# Tuning an antibody against an actinomycete thioesterase

The target was a thioesterase from Actinomycetes, possibly a single domain of a larger protein. Its site for antibody contact combined a helix bearing both charged and hydrophobic side chains, neighbouring strands and loops, and the C-terminal tail.

Target sequence: MRHIYHCPLRWSDMDAYGHVNNAIFLRYLEEARIDFFSLRGKESKQGSVVARHEIDYRRQLAHRPTPVTIELWVTEVKAASFTVSYEVKDADVIYVQASTVVVLFDFETQRPRRVTAEEREFLLKYRDDAAEEAVAA

Starting antibody Fv: VH: EVQLVQSGAEVKKPGASVKVSCKASGYTFTGYWMHWVRQAPGQGLEWIGGIFPKSGTTIYRRKFQGRVTMTADTSTSTVYMELSSLRSEDTAVYYCARQDYKSLDYWGQGTLVTVSS VL: DVQVTQSPSSLSASVGDRVTITCRSSQSLTDVAGIASLSWYLHKPGKAPQLLIYEGDNRASGVPDRFSGSGSGTDFTLTISSLQPEDFATYYCMQSGNFPFTFGQGTKVEIK

Here is the predicted structure of the unmutated complex.
Amino acid sequence: MRHIYHCPLRWSDMDAYGHVNNAIFLRYLEEARIDFFSLRGKESKQGSVVARHEIDYRRQLAHRPTPVTIELWVTEVKAASFTVSYEVKDADVIYVQASTVVVLFDFETQRPRRVTAEEREFLLKYRDDAAEEAVAA
Amino acid sequence: EVQLVQSGAEVKKPGASVKVSCKASGYTFTGYWMHWVRQAPGQGLEWIGGIFPKSGTTIYRRKFQGRVTMTADTSTSTVYMELSSLRSEDTAVYYCARQDYKSLDYWGQGTLVTVSS
Amino acid sequence: DVQVTQSPSSLSASVGDRVTITCRSSQSLTDVAGIASLSWYLHKPGKAPQLLIYEGDNRASGVPDRFSGSGSGTDFTLTISSLQPEDFATYYCMQSGNFPFTFGQGTKVEIK
Repeated sequence: MRHIYHCPLRWSDMDAYGHVNNAIFLRYLEEARIDFFSLRGKESKQGSVVARHEIDYRRQLAHRPTPVTIELWVTEVKAASFTVSYEVKDADVIYVQASTVVVLFDFETQRPRRVTAEEREFLLKYRDDAAEEAVAA
Repeated sequence: EVQLVQSGAEVKKPGASVKVSCKASGYTFTGYWMHWVRQAPGQGLEWIGGIFPKSGTTIYRRKFQGRVTMTADTSTSTVYMELSSLRSEDTAVYYCARQDYKSLDYWGQGTLVTVSS
Repeated sequence: DVQVTQSPSSLSASVGDRVTITCRSSQSLTDVAGIASLSWYLHKPGKAPQLLIYEGDNRASGVPDRFSGSGSGTDFTLTISSLQPEDFATYYCMQSGNFPFTFGQGTKVEIK
């Protein structure tokens, strides 16, 4: 399933023409990830680091008082990393499509750590089943 | 010591269902994913799906979605796989296997399921 | 789906020979932390598969040191440094980097 985050648009996020600055979308994606990880509740202080973003800017997003929708889902779960994908959107309008490679990280040892069975279970619940069903072999 | 003990061999007719059990011992049952893998005669190994017993969360290979159901009973440390609408190509040895990190470290002895008309 | 292709499909060798089996994946199995989601299994008729190598190059507990794994990315190798009579089996690689998990087609090792 996809996780849904309603992202507030702040006037300070806008460029001179009233559209969200391209660099600010990285902060919106980060807000979506923070909201997503909060679903695990008070789960440990174990953190993560971003290894890579890929961002496609499809349409300009103008300022407005209502939030934009960010859909987030998991596309890959590897040994010590996973990939999330996003759509920043309104109903049928997509403003940004993106992906982020996240490395699980132990800040005490300053080293990557492996995905646990419970983390794997959580991440696998948020695969996009429509994409999984598209391939009949 | 880790052990996975499976139910006995089954003979079924096409269109029937089969339910295979896998009883685990020697480890914390709820802390590990359990997977099912099969081998048809003269063929290689084929992954079917997996279950996380603590939550009952499942993941299935697409070709089996709609025909396979995996369940776990934490009170007996047992995982079940039920395969419905059986066909002759479902004839295989079915294995349960525990996942540790990214590998399948302990396997059950296998259950032969034969589907014949 | 991620395809994994083993070669050779079968081989015949003498006791004491060095045997090499390769596994090639259609996409990289090594994550950004350098850990590979590839494992090797030994399978004898009438027995359960047995894990030999995990994460590309680590021997499982109780596996003799004549078995070694190597490789990264898309190309992986299982090596048996000195083949023993008990090593007659079919060997499989498995990728677990992406769902569904997929196995190679198997390599049957025959011993004189």

Residues are numbered sequentially along each chain, without an antibody numbering scheme. All structures and outcomes here come from computation, and none from a binding experiment.

In the starting model, heavy-chain W33 and F52 lay against the target helix around A117 and E121, while light-chain CDR-L1 met the target loop from K78 to A80. Each step made a mutation in the working design, the best variant up to that point, and was judged against it.

## 1. Heavy-chain I59A

Heavy-chain I59A, in CDR-H2, was predicted to be severely damaging. The isoleucine had rested against target R127, whose long side chain offers a hydrocarbon surface. Alanine probably fell short of it, though the variant gave no reliable pose to inspect.

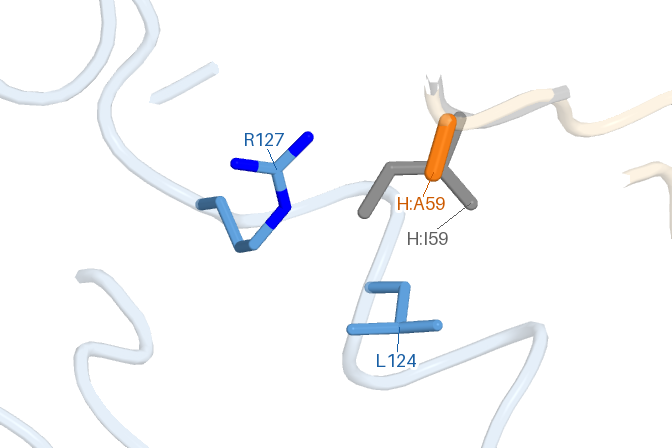
Heavy-chain I59A overlaid on the earlier pose, with the old side chain in gray, the new one in orange, and target L124 and R127 in blue. Here and below, any dashes link polar atoms that lie close in one sampled model; the text goes by what most predictions agree on, which may be fewer bonds.

## 2. Heavy-chain S55R

Heavy-chain S55R came out far behind in the prediction. This CDR-H2 serine had formed a hydrogen bond with E121 on the target helix. Arginine might seem a natural partner for glutamate, but it may have been too long for the space. The antibody could no longer be placed with confidence.

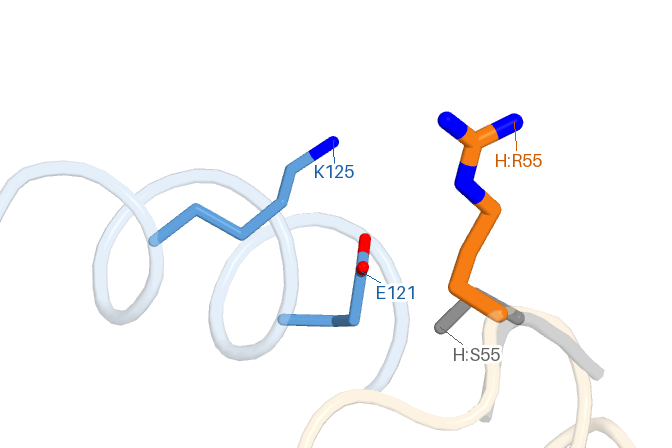
Heavy-chain S55R superimposed on the earlier pose, beside target E121 and K125.

## 3. Heavy-chain S55D

At the same position, heavy-chain S55D was predicted to weaken binding sharply, again without a dependable pose. Aspartate would put a negative charge where the hydroxyl had met target E121. With both charges faring badly, a small, neutral hydrogen-bond donor seemed the better fit.

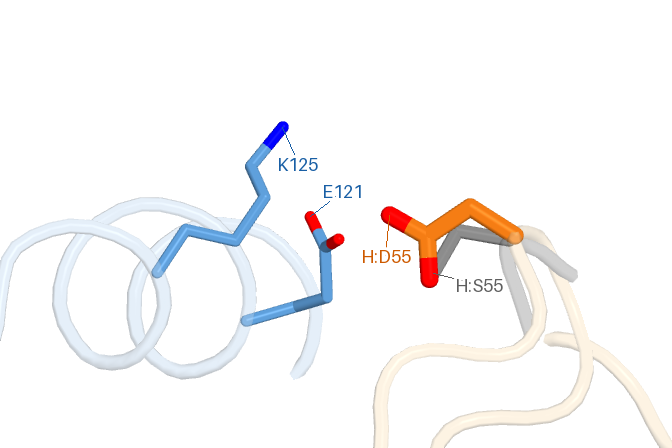
Heavy-chain S55D laid over the earlier pose, with target E121 and K125.

## 4. Heavy-chain G31V

Heavy-chain G31V, in CDR-H1, underperformed badly in silico. The glycine had only grazed target A117, and the variant's placement was uncertain, so the contacts did not explain the loss. Valine may have crowded the helix or disfavored a backbone shape that glycine allowed.

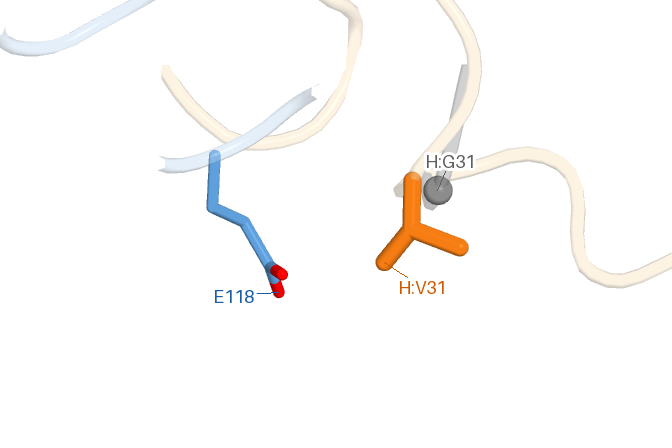
Heavy-chain G31V shown with target E118.

## 5. Heavy-chain Y101F

Heavy-chain Y101F was predicted to be tolerated, with no clear gain. The CDR-H3 ring still leaned on target R114, and its backbone added a hydrogen bond to target R120. The hydroxyl appeared dispensable, but the working design kept its tyrosine.

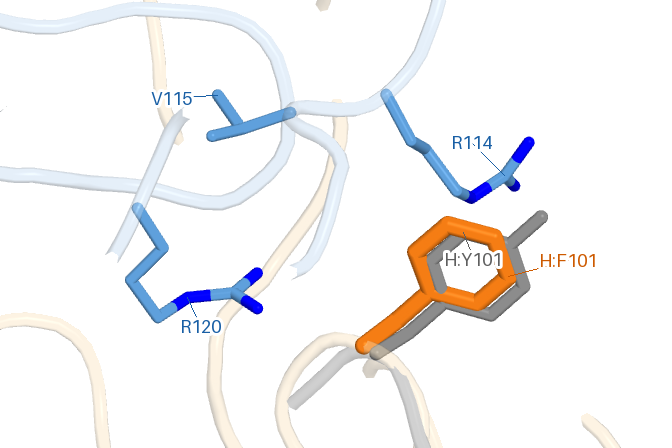
Heavy-chain Y101F near target R114, V115 and R120.

## 6. Heavy-chain W33P

Heavy-chain W33P was expected to hurt greatly. The CDR-H1 tryptophan had covered target A117, R120, E121 and L124 and hydrogen-bonded to the backbone of A117. Proline has neither that broad surface nor the donor group, and it could also distort the loop. No trustworthy pose emerged.

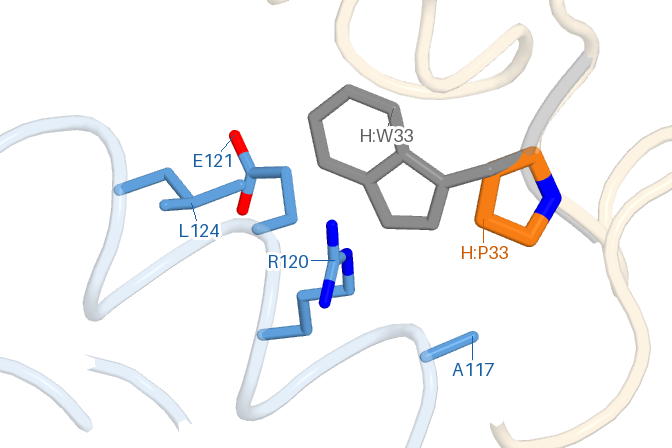
Heavy-chain W33P placed on the earlier pose, against target A117, R120, E121 and L124.

## 7. Heavy-chain K102T

Heavy-chain K102T came out far ahead in the prediction and entered the working design. The CDR-H3 lysine had touched target K78 and A79 and hydrogen-bonded to the backbone of V77, but it also held a positive charge close to target R120.

Threonine kept only the contact with A79. Relief from charge repulsion plausibly outweighed the lost interactions, a reminder that a residue with many contacts can still be a liability.

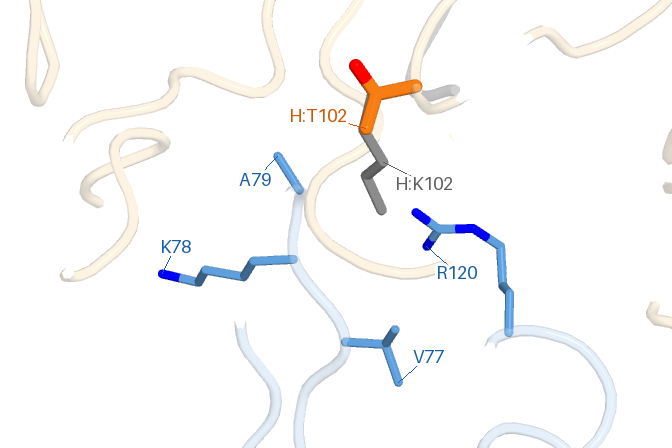
Heavy-chain K102T among target V77, K78, A79 and R120.

## 8. Light-chain G97D

Light-chain G97D, in CDR-L3, came out about level in the prediction and was not adopted. Glycine had made only glancing contact with target V77 and K78. Aspartate lay against K78 and formed a salt bridge with it, while heavy-chain I59 picked up target L124. These additions brought no clear benefit, for reasons the contacts did not reveal.

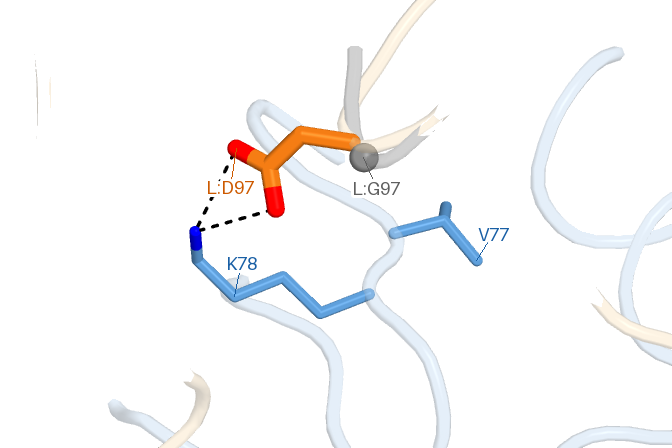
Light-chain G97D beside target V77 and K78.

## 9. Light-chain D31I

Light-chain D31I was predicted to be highly damaging. The CDR-L1 aspartate had sat against target K78 and hydrogen-bonded to the backbone of A79 and A80. An isoleucine side chain cannot accept hydrogen bonds, so it probably gave up this hold on the loop. The resulting pose was too uncertain to confirm that.

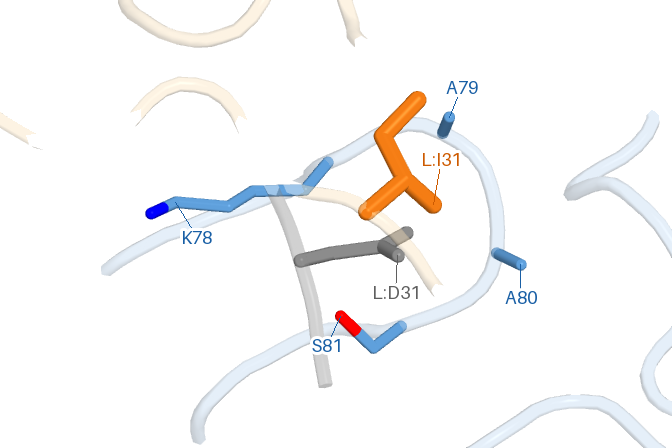
Light-chain D31I overlaid on the earlier pose, with target K78, A79, A80 and S81.

## 10. Light-chain P100T

Light-chain P100T was predicted to be advantageous and joined heavy-chain K102T in the working design. Neither residue did much directly: proline skimmed A136 in the target tail, and threonine skimmed A134.

Elsewhere, light-chain N98 gained a hydrogen bond between its backbone and that of target V77, light-chain F99 settled against V77, and heavy-chain I59 reached target L124. Removing proline's constraint may have let CDR-L3 fit the target strand more closely.

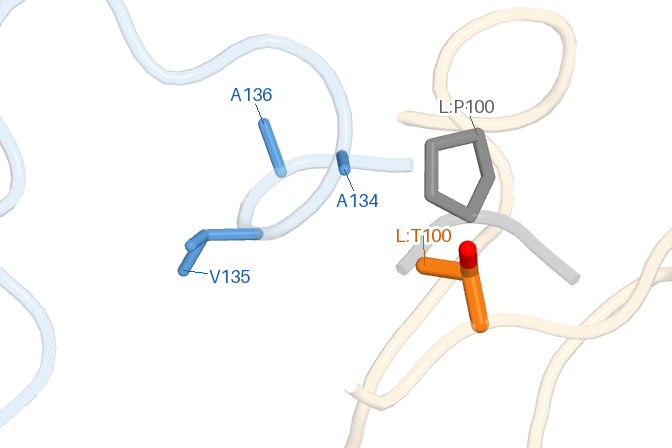
Light-chain P100T near target A134, V135 and A136.

## 11. Light-chain F99L

Light-chain F99L performed about as well as the working design in silico and was set aside. The CDR-L3 phenylalanine had spanned target V74, V77, R120, L123, L124 and R127. Leucine retained V77, R120 and L124, and the backbone of light-chain N98 gained a hydrogen bond to target R127. A smaller hydrophobic group apparently sufficed between strand and helix.

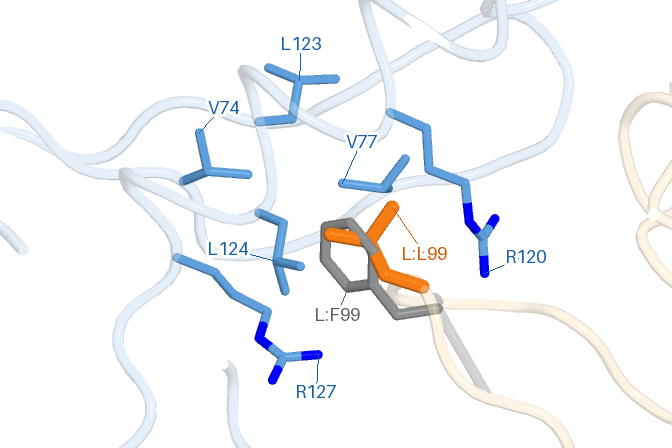
Light-chain F99L with target V74, V77, R120, L123, L124 and R127.

## 12. Light-chain E55W

Light-chain E55W, in CDR-L2, was predicted to weaken binding. The glutamate had formed a salt bridge with target R114, whereas tryptophan simply lay against it. Aromatic rings can pair well with arginine, but here the opposite charge seemed more valuable, and glutamate stayed.

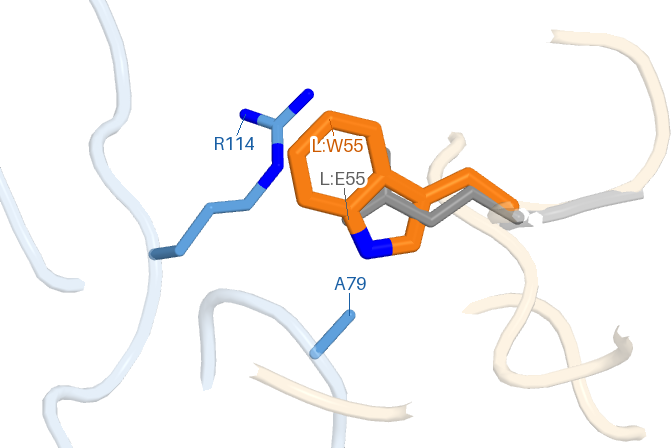
Light-chain E55W beside target A79 and R114.

## 13. Heavy-chain Y101E

Heavy-chain Y101E was expected neither to help nor to hurt. Tyrosine had contacted target R114 and V115. Glutamate lost V115 but stayed against R114 and formed a salt bridge with it, perhaps an even trade. The working design was unchanged.

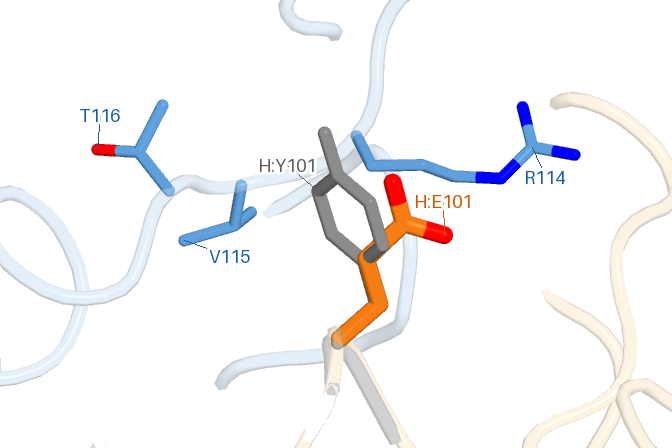
Heavy-chain Y101E alongside target R114, V115 and T116.

## 14. Heavy-chain Y101L

Heavy-chain Y101L was predicted to be tolerated and was not carried forward. Leucine also lost target V115 while keeping R114. Aromatic, acidic and aliphatic replacements had now fared alike, suggesting that this position could meet the arginine with quite varied chemistry.

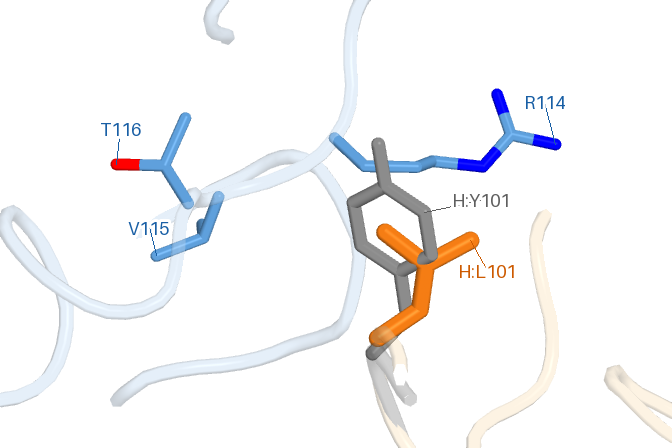
Heavy-chain Y101L alongside target R114, V115 and T116.

## 15. Light-chain D31V

Light-chain D31V fell far behind in the prediction. Valine touched target K78 and S81, but the hydrogen bonds to the backbone of A79 and A80 disappeared. Nearby, light-chain V32 lost target V101 and light-chain I35 lost target R114.

New packing of heavy-chain W33 against target R120, and of light-chain E55 against R114, did not compensate. Together with the isoleucine result, this pointed to aspartate as a polar anchor for CDR-L1.

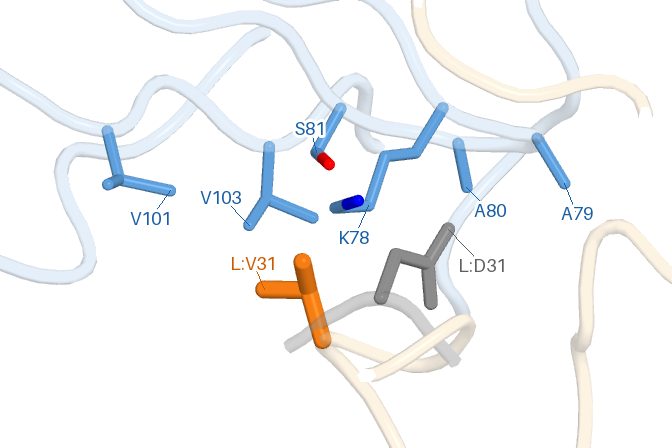
Light-chain D31V with target K78 through S81, V101 and V103.

## 16. Light-chain G97D

Light-chain G97D, now made alongside light-chain T100, outperformed the working design in silico and was kept. Glycine had scarcely reached target V77, while aspartate again lay against target K78 and formed a salt bridge.

The same pairing had brought no clear gain in step 8, and the only sequence difference was light-chain P100T. That mutation may have positioned CDR-L3 to benefit from the charge pair, although the aspartate's own contacts did not account for the difference.

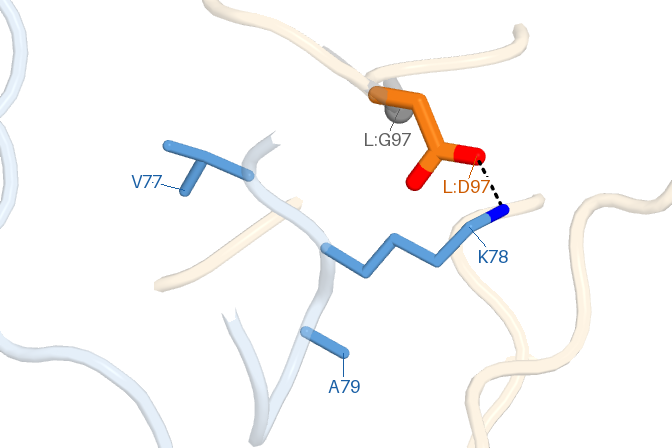
Light-chain G97D near target V77, K78 and A79.

## 17. Light-chain D97Y

Light-chain D97Y was expected to hurt, so the aspartate remained. Tyrosine touched target E76 and K78 and hydrogen-bonded to E76, but gave up the salt bridge.

Contacts with the target tail also went: heavy-chain W47 left A134, and heavy-chain T58 and Y60 lost their backbone hydrogen bonds with A137 and V135, respectively. The missing charge pair, the looser tail, or both could have been responsible.

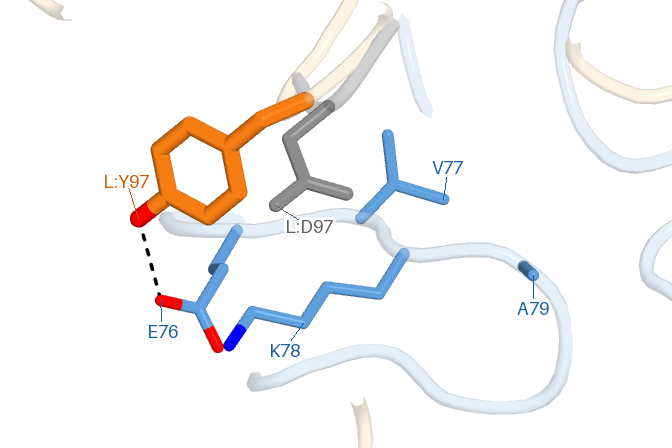
Light-chain D97Y with target E76, V77, K78 and A79.

## The final design

The best design carried heavy-chain K102T and light-chain G97D+P100T. It came out far ahead of the start in the prediction, with a confidently modelled interface.

Final sequence: VH: EVQLVQSGAEVKKPGASVKVSCKASGYTFTGYWMHWVRQAPGQGLEWIGGIFPKSGTTIYRRKFQGRVTMTADTSTSTVYMELSSLRSEDTAVYYCARQDYTSLDYWGQGTLVTVSS VL: DVQVTQSPSSLSASVGDRVTITCRSSQSLTDVAGIASLSWYLHKPGKAPQLLIYEGDNRASGVPDRFSGSGSGTDFTLTISSLQPEDFATYYCMQSDNFTFTFGQGTKVEIK

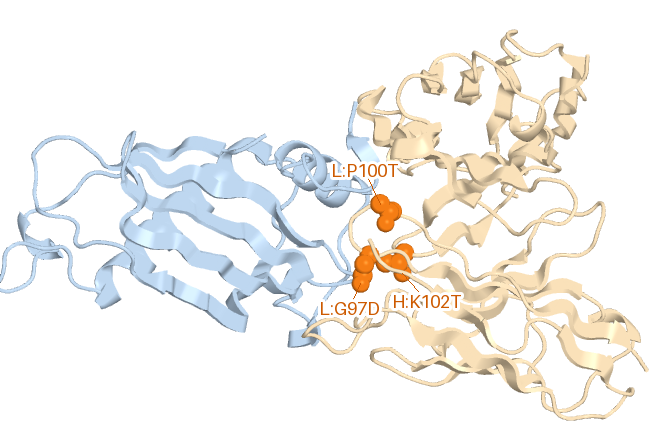
The whole final complex, with the target in pale blue, the antibody in pale orange, and the side chains that differ from the start as orange spheres.

## What this target wants from a binder

Along the target helix, the predictions favored broad hydrophobic cover with small polar groups beside it. Heavy-chain W33 and I59 supplied bulk around target L124, and heavy-chain S55 offered a neutral hydroxyl to target E121. Heavy-chain F52, K54 and T57 also met the helix, and framework residues helped hold the tail, but those positions were not varied.

Around the target's basic loops, the predictions favored well-placed acids: light-chain D31 for the backbone of A79 and A80, light-chain E55 for R114, and light-chain D97 for K78. The last was expected to help only once threonine had replaced light-chain P100. Near target R120, neutral threonine at heavy-chain position 102 was much preferred to lysine. There was more freedom at heavy-chain position 101, which accepted varied side chains, and at light-chain position 99, where leucine matched phenylalanine.

The predictions argued against a positive charge at heavy-chain position 102, either charge at heavy-chain position 55, valine in place of heavy-chain G31, and stripping the bulk from heavy-chain W33 or I59. They also consistently disfavored trading the light-chain acids for hydrophobic or aromatic side chains, even when the replacement made new contacts.